Mutation trials on a nanobody against a bacterial DNA-binding transcriptional regulator

The target is a bacterial DNA-binding transcriptional regulator, possibly a single domain of it: MKRLNRLVSLALLLSARRRLTADDAARHYGISVRTVYRDLSALEDAGFPLTGTPGDGYTLAEGAQLKGLAITPDEAEALVLAARIFQRDADDTLTNTLQGAVAKLESTLSIDARRRLKTHRATVRVASKKHEAGPLSLLLEAVHSRRVLRLTYDGINRGQTTERDVEPLGLLRIADSWMMPAWCRLRGEVRVFRSDRVRKAVPTGETFVEREGFTMADLVKRHAEEQAARRTA

The starting nanobody, numbered sequentially rather than by an antibody scheme: QVQLVQSGGGLVQAGGSLRLSCAASVRLSSISLMGWYRQAPGKQRELVADIGGRGRTEYADSGKGRFTISRDNAKNTVYLQMNRLKPEDTAVYYCHAELLFDWMKEAWGQGTQVTVSS

Predicted complex (target, then binder):
């Protein structure tokens, strides 16, 4: 019984750490290093995919950390609530991805934990804002991959949209809106685009390199300097 | 709150000239784009001209060759010189600024009536 509890705990500890030495485990459980080696051997015999050596330490093989991940009901509830809040801003593609992730989380839970989550969904509500969402999933991907986007953008003249090619630099969540600073090729300036004003975004197939002095880090630094200057003025 | 204070405008005969001014409550270096839009009765607000922080200008076709936008950094002021005015230039003209370093805050002037009589 005591050893079984230690073996389960050791498996969870290996899942949580990048690398664990036998000495670390021995100190953690108050046991001999020899006992740790026997425990690791027992886990390997039981089918836990350990990799490593005594000198280098042990870890679970790549990908196995997702198998055997323990999610408590409270952790699952927090993630489900976060997903429900975030889908206010999400387009249909990102909403579908979030729903799939939630379903996978729920499938790994006990029946009692799933019942708690069902009760939580029935008693906690998040106001919808979906009709005002822009193509957030595409904007996120374009920022990450440095892809040039052709935007159809609903600017100052409501009902009149314009097209422009932009180099997306980042995304900011400000109040309840997503903002995308980007180099606007039409204007030759950095501009900030609201995601909920983007009517259409299409990758052009071109990638870009950030311009010196006009990176996202440069813009964040300049913003902080401008705010500080206004507080002292 | 950034404020844009417009001056100029009024009544002028066709072929005449007017100069619009727009003074900002912040340094022009804090503004990424500044310029004018206009709205004629029954029409949507449309760009007339703007000028970027690096001095690049853009003009709508309706005023190209007749209108000139410029800036005076010492006075925090942007000017629109409108020459060879036509009756179809009659509109309310609004100064507009985009504050890059305020993450998309836009500021608008109060509006100035320009009337071009035939």
């Amino acid at each position: 019984m005591k050893r079984l509890n230690r073996l389960v705990s050791l498996a969870l500890l290996l899942s949580a750490r990048r690398r664990l030495t036998a000495d670390d485990a021995a100190r953690h459980y108050g046991i001999s290093v020899r006992t740790v080696y026997r425990d690791l051997s027992a886990l390997e015999d039981a089918g836990f995919p350990l990799t490593g050596t005594p000198g280098d330490g042990y870890t679970l093989a790549e990908g196995a950390q997702l198998k055997g991940l323990a999610i408590t009901p409270d952790e699952a509830e927090a993630l489900v609530l976060a997903a429900r809040i975030f889908q206010r801003d999400a387009d249909d593609t990102l909403t579908n991805t979030l729903q799939g992730a939630v379903a996978k989380l729920e499938s790994t839970l006990s029946i009692d934990a799933r019942r708690r989550l069902k009760t939580h969904r029935a008693t906690v509500r998040v106001a919808s804002k979906k009709h005002e969402a822009g193509p957030l999933s595409l904007l996120l991907e374009a920022v990450h991959s440095r892809r040039v986007l052709r935007l159809t953008y609903d600017g100052i003249n409501r009902g009149q949209t314009t097209e422009r090619d932009v180099e997306p630099l980042g995304l900011l969540r400000i109040a309840d809106s997503w903002m995308m600073p980007a180099w606007c090729r039409l204007r030759g300036e950095v501009r900030v685009f609201r995601s909920d004003r983007v009517r259409k975004a299409v990758p052009t197939g071109e990638t870009f390199v950030e311009r010196e002095g006009f990176t996202m880090a440069d813009l964040v630094k300049r913003h902080a300097e401008e705010q500080a200057a206004r507080r002292t003025a | 709150q950034v404020q844009l204070v417009q001056s100029g405008g009024g009544l002028v005969q066709a072929g005449g000239s007017l100069r619009l001014s727009c003074a900002a409550s912040v340094r022009l270096s804090s503004i990424s784009l500044m310029g004018w839009y206009r709205q004629a009765p029954g029409k949507q607000r449309e760009l007339v001209a703007d000028i970027g922080g690096r001095g690049r200008t853009e003009y709508a076709d309706s005023g190209k060759g007749r209108f000139t936008i410029s800036r005076d950094n010492a006075k925090n002021t942007v000017y629109l010189q409108m020459n060879r005015l036509k009756p179809e230039d009659t509109a309310v003209y609004y100064c507009h600024a985009e504050l890059l370093f305020d993450w998309m805050k836009e500021a608008w002037g109060q509006g100035t009536q320009v009337t071009v009589s035939s």

All structures and outcomes described here are computed predictions, not experimental measurements.

The first trial puts lysine in place of Gly52, in the binder's CDR2. Once this mutation is made, the binder is predicted to grip the target far more loosely than the template, meaning the best design so far. Gly52 only grazes target Glu189, and the lysine variant cannot be placed reliably on the target. There may be no room for a long side chain here.

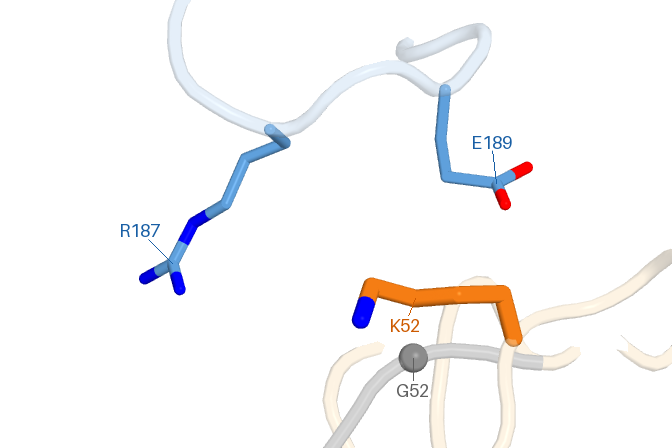
Lysine in place of binder Gly52, with the old residue gray, the new one orange, and target Arg187 and Glu189 blue. The close-ups each come from a single predicted structure, whose polar contacts are dashed; the text goes by what most predictions agree on, which may be fewer bonds.

With glycine in place of Asp50 in CDR2, the design is predicted to fall far short of the template. Asp50 forms a salt bridge with target Arg187, while the variant has no dependable bound structure. This trial alone cannot separate the loss of charge from the loss of a side chain.

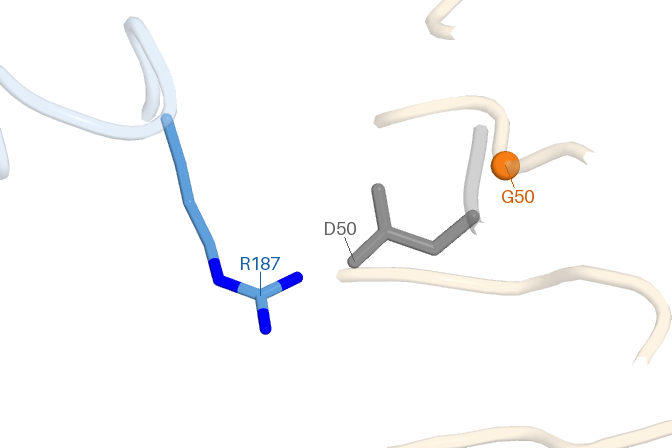
Glycine in place of binder Asp50, with target Arg187.

The variant with isoleucine in place of Leu99, in CDR3, probably binds better, according to the prediction. Leucine makes no lasting target contact and isoleucine only brushes target Arg230, so the contacts explain little. A beta-branched side chain may help shape the loop. Ile99 joins the template.

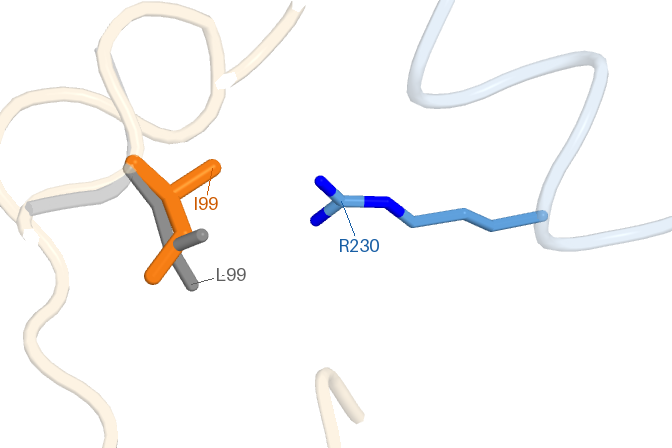
Isoleucine in place of binder Leu99, with target Arg230.

Glycine in place of Arg54, in CDR2, shows poorer predicted binding. Arginine hydrogen-bonds to the backbone of target Gly188 and rests against target Glu189. Glycine keeps only the hydrogen bond from its own backbone to Glu189, which suggests that the side-chain contacts are useful.

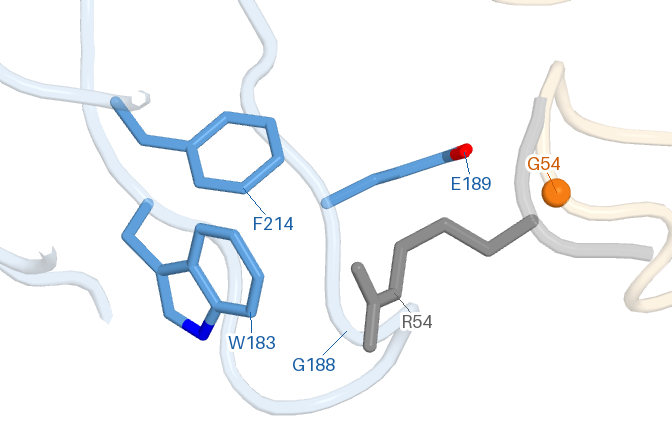
Glycine in place of binder Arg54, with target Trp183, Gly188, Glu189 and Phe214.

Once proline stands in place of Ser32 in CDR1, the binder is expected to hold the target more loosely than the template does. Either residue lightly touches target Glu189 and Val190, but the neighbouring binder Leu33 loses its packing against target Arg191. Proline's constrained backbone may shift that neighbour.

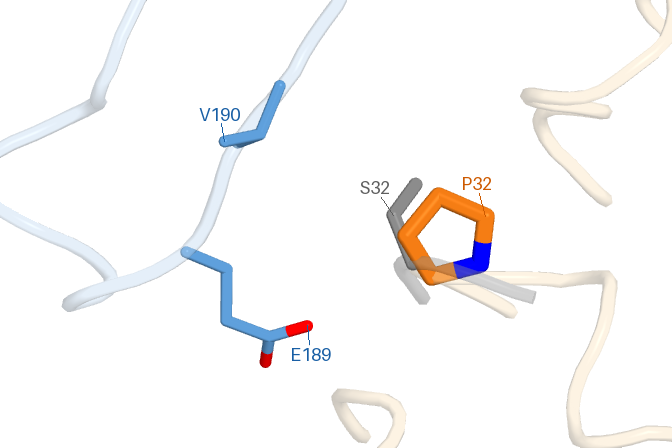
Proline in place of binder Ser32, with target Glu189 and Val190.

The next trial puts glutamate in place of Leu33 in CDR1, and its computed standing is far below the template's. Leucine lies against target Arg191, whereas no trustworthy placement emerges for the glutamate variant. A nearby arginine is evidently no guarantee that an acid will suit, perhaps because arginine also offers nonpolar surface for packing.

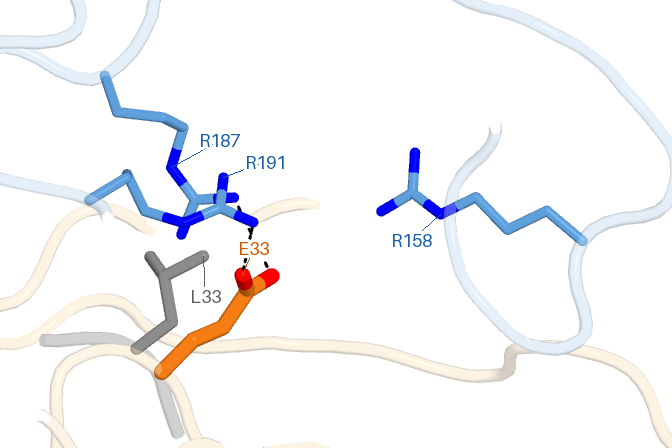
Glutamate in place of binder Leu33, with target Arg158, Arg187 and Arg191.

The variant with leucine in place of Arg54 in CDR2 probably binds worse, as modelled. Leucine preserves the packing against target Glu189 but loses the hydrogen bonds to that residue and to target Gly188. Both glycine and leucine give up the Gly188 bond, pointing to a role for arginine's polar tip.

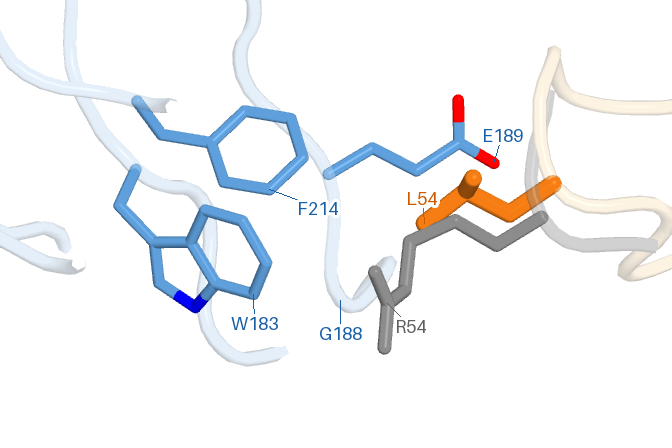
Leucine in place of binder Arg54, with target Trp183, Gly188, Glu189 and Phe214.

Glycine in place of Met104, in CDR3, shows better predicted binding. Methionine packs against target Val192, which glycine hardly reaches. However, binder Glu98 gains a hydrogen bond to the Val192 backbone, and binder Trp103 gains contact with target Met216. Removing the side chain seems to let the surrounding loop settle closer. Gly104 is carried forward with Ile99.

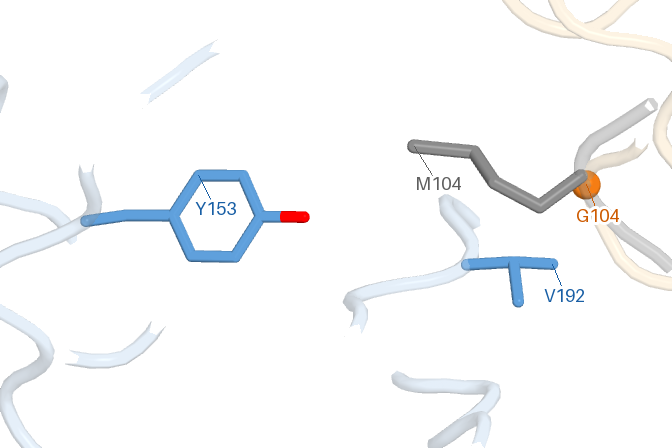
Glycine in place of binder Met104, with target Tyr153 and Val192.

Once phenylalanine is put in place of Leu100 in CDR3, the predicted grip is looser than the template's. Leucine sits against target Val190. The ring meets target Leu219 instead, and binder Glu98 loses its hydrogen bond to target Val192. The larger, flatter side chain may unseat the loop.

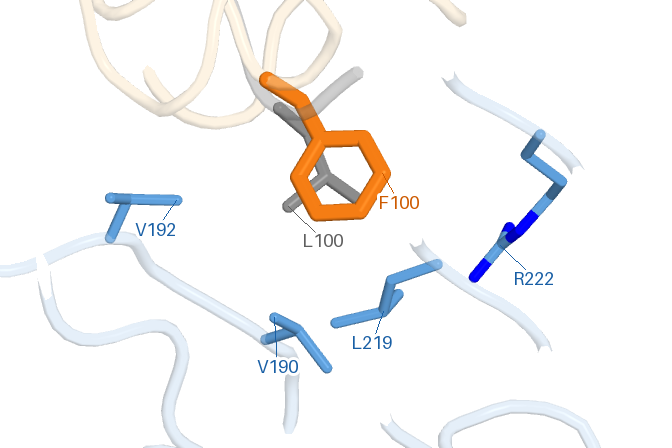
Phenylalanine in place of binder Leu100, with target Val190, Val192, Leu219 and Arg222.

With serine in place of Gly104 in CDR3, the design is predicted to underperform the template. Serine restores packing against target Val192, but the bond from binder Glu98 to that residue's backbone disappears. Even a small side chain may crowd this spot, or the loop may need glycine's backbone freedom.

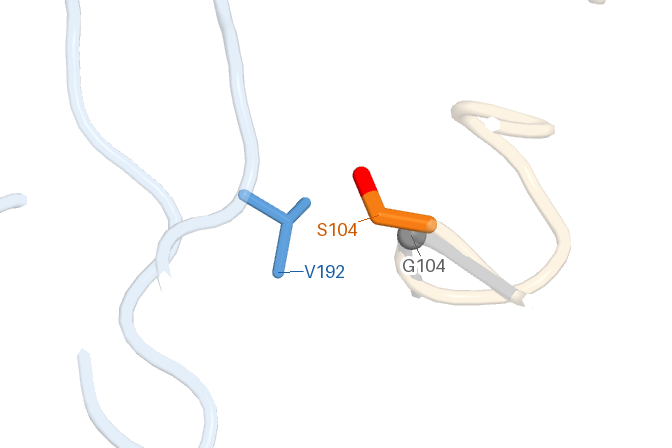
Serine in place of binder Gly104, with target Val192.

The variant with tyrosine in place of Leu33 in CDR1 probably binds worse, by the prediction. In the current template leucine leans on target Arg187, while tyrosine packs against target Arg191 and hydrogen-bonds to it. The new bond apparently does not make up for the altered fit.

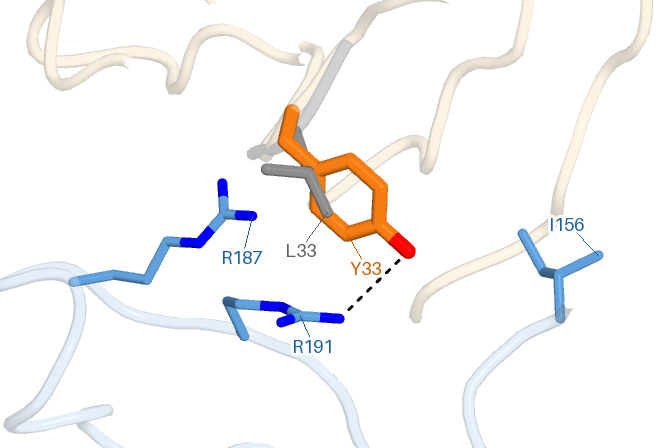
Tyrosine in place of binder Leu33, with target Ile156, Arg187 and Arg191.

Phenylalanine in place of Gly104, in CDR3, shows much poorer predicted binding. The ring presses against target Arg191 and Val192, but binder Glu98 loses its bond to Val192, and binder Trp103 loses contact with target Pro181 and Met216. Methionine, serine and phenylalanine all trail glycine, suggesting that direct packing here comes at the expense of nearby residues.

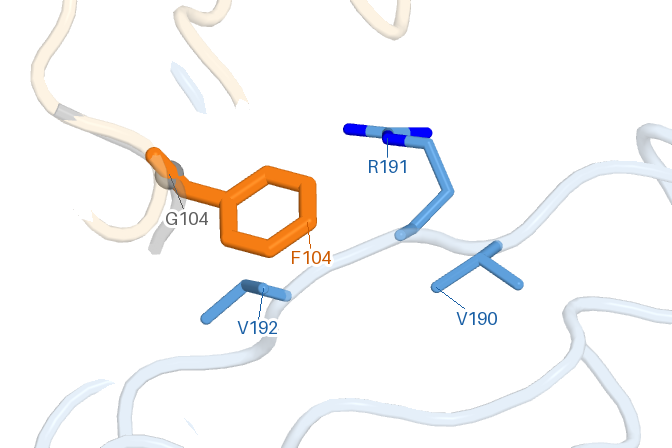
Phenylalanine in place of binder Gly104, with target Val190, Arg191 and Val192.

Once glutamine is put in place of Asp50 in CDR2, the binder is expected to grip about as tightly as the template, which stays unchanged. The salt bridge to target Arg187 goes, as does the bond from binder Glu98 to target Val192, so neither seems indispensable. The large drop with glycine at position 50 more likely reflects lost structural support than lost charge.

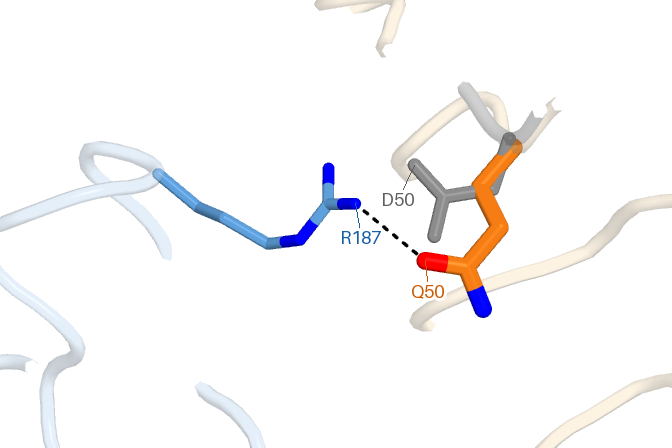
Glutamine in place of binder Asp50, with target Arg187.

With glycine in place of Ser30 in CDR1, the design's computed standing matches the template's. Serine hydrogen-bonds to target Glu226, and glycine has no persistent contact. That bond appears to add little, perhaps because water can replace it. The template keeps Ser30.

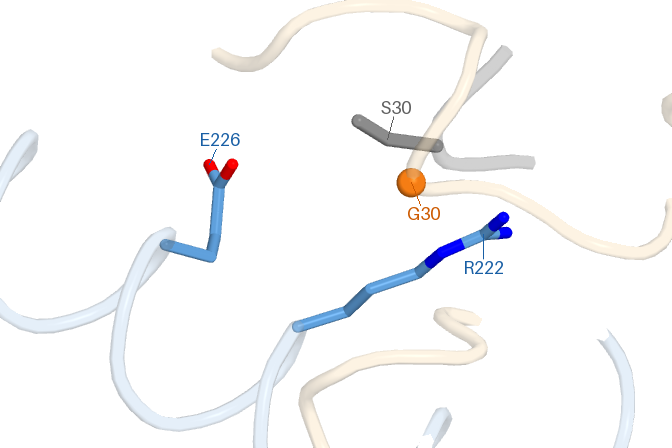
Glycine in place of binder Ser30, with target Arg222 and Glu226.

The variant with aspartate in place of Leu33 in CDR1 probably binds worse, as modelled. Where leucine packs against target Arg187, aspartate forms salt bridges with target Arg187 and Arg191 and packs against the latter. It also sits near the negative target Glu189, and binder Glu98 loses its bond to target Val192. Repulsion and the cost of burying a charge may outweigh the bridges, which would also fit the glutamate result.

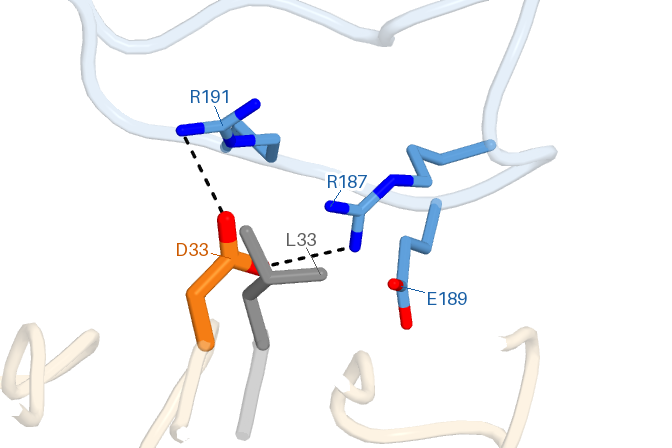
Aspartate in place of binder Leu33, with target Arg187, Glu189 and Arg191.

Leucine in place of Phe101, in CDR3, shows better predicted binding. Both residues pack against target Arg222 and Glu226 and hydrogen-bond through their backbone to target His223, so the differences lie elsewhere. Binder Val26 now meets target Arg230, the backbone of binder Ser29 bonds to target Arg222, and binder Leu100 reaches target Leu219, while binder Ser30 loses its bond to Glu226. The smaller side chain may let CDR1 sit better against this helix. Leu101 enters the template.

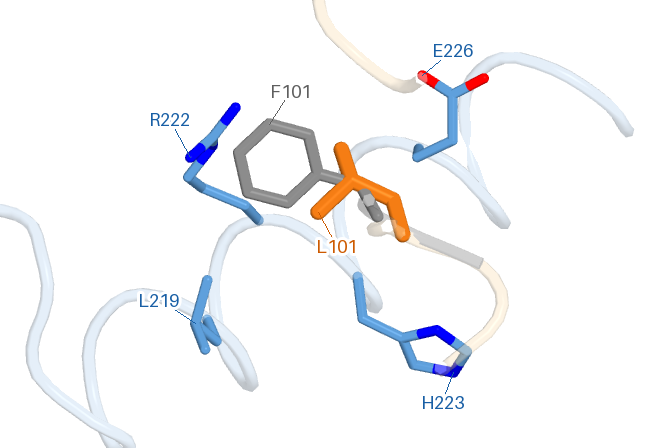
Leucine in place of binder Phe101, with target Leu219, Arg222, His223 and Glu226.

Once asparagine stands in place of Glu106 in CDR3, the predicted grip is about the same as the template's. The salt bridge to target Arg197 gives way to a glancing contact with target Ile156, and binder Glu98 loses its packing against target Arg191 and its bond to target Val192. A new salt bridge between binder Arg27 and target Glu226 may compensate. The mutation is not kept.

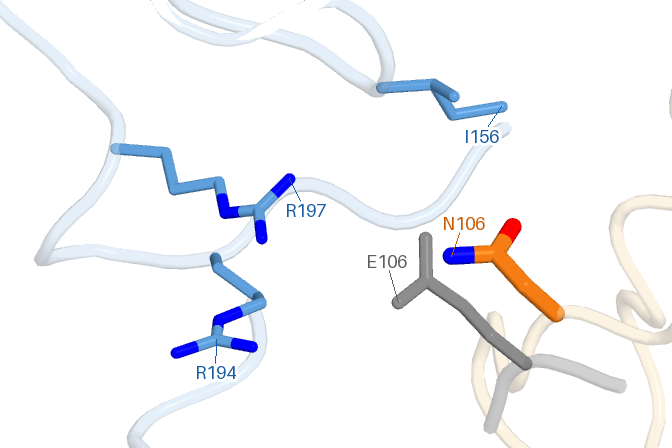
Asparagine in place of binder Glu106, with target Ile156, Arg194 and Arg197.

The best design overall carries isoleucine in place of Leu99, leucine in place of Phe101 and glycine in place of Met104. It is predicted to bind far better than the starting nanobody, and its interface is modelled with confidence.

Its sequence: QVQLVQSGGGLVQAGGSLRLSCAASVRLSSISLMGWYRQAPGKQRELVADIGGRGRTEYADSGKGRFTISRDNAKNTVYLQMNRLKPEDTAVYYCHAEILLDWGKEAWGQGTQVTVSS

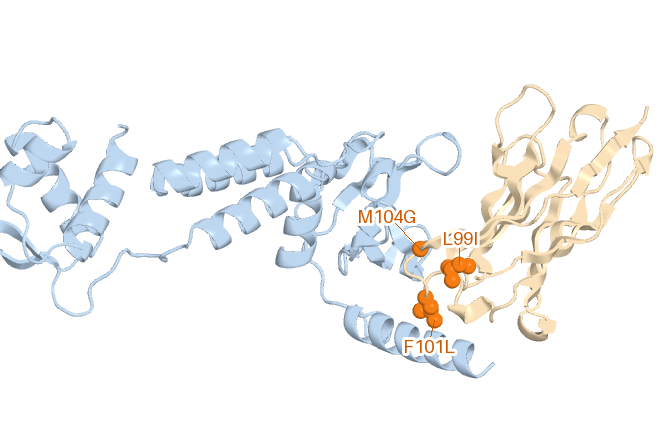
The final complex, with the target pale blue, the binder pale orange and the side chains that differ from the start as orange spheres.

For this target, the predictions favor an interface centred on CDR3. Binder Trp103 lies among target Leu172, Ile174, Pro181, Met216, Leu219 and Val220 and hydrogen-bonds to His223. Binder Glu98 and Asp102 pair with target Arg191 and Arg230 respectively, and binder Tyr37, His96 and Trp108 gather around target Ile156. These binder residues are never mutated in the trials, so their importance is inferred from contacts alone. Within the loop, the predictions favor isoleucine at 99, leucine over phenylalanine at 100 and 101, and glycine at 104.

Outside CDR3, they favor leucine at binder position 33 against target Arg187 and Arg191, aspartate or glutamine at 50, glycine at 52, and arginine at 54 to reach the backbone of target Gly188. Binder positions 30 and 106 tolerate the replacements tried. The changes to avoid in the binder are proline at 32, an acid or tyrosine at 33, glycine at 50, lysine at 52, glycine or leucine at 54, and added bulk at 100 or 104. Throughout, the predictions tend to favor residues that let their neighbours fit over residues that add a contact of their own.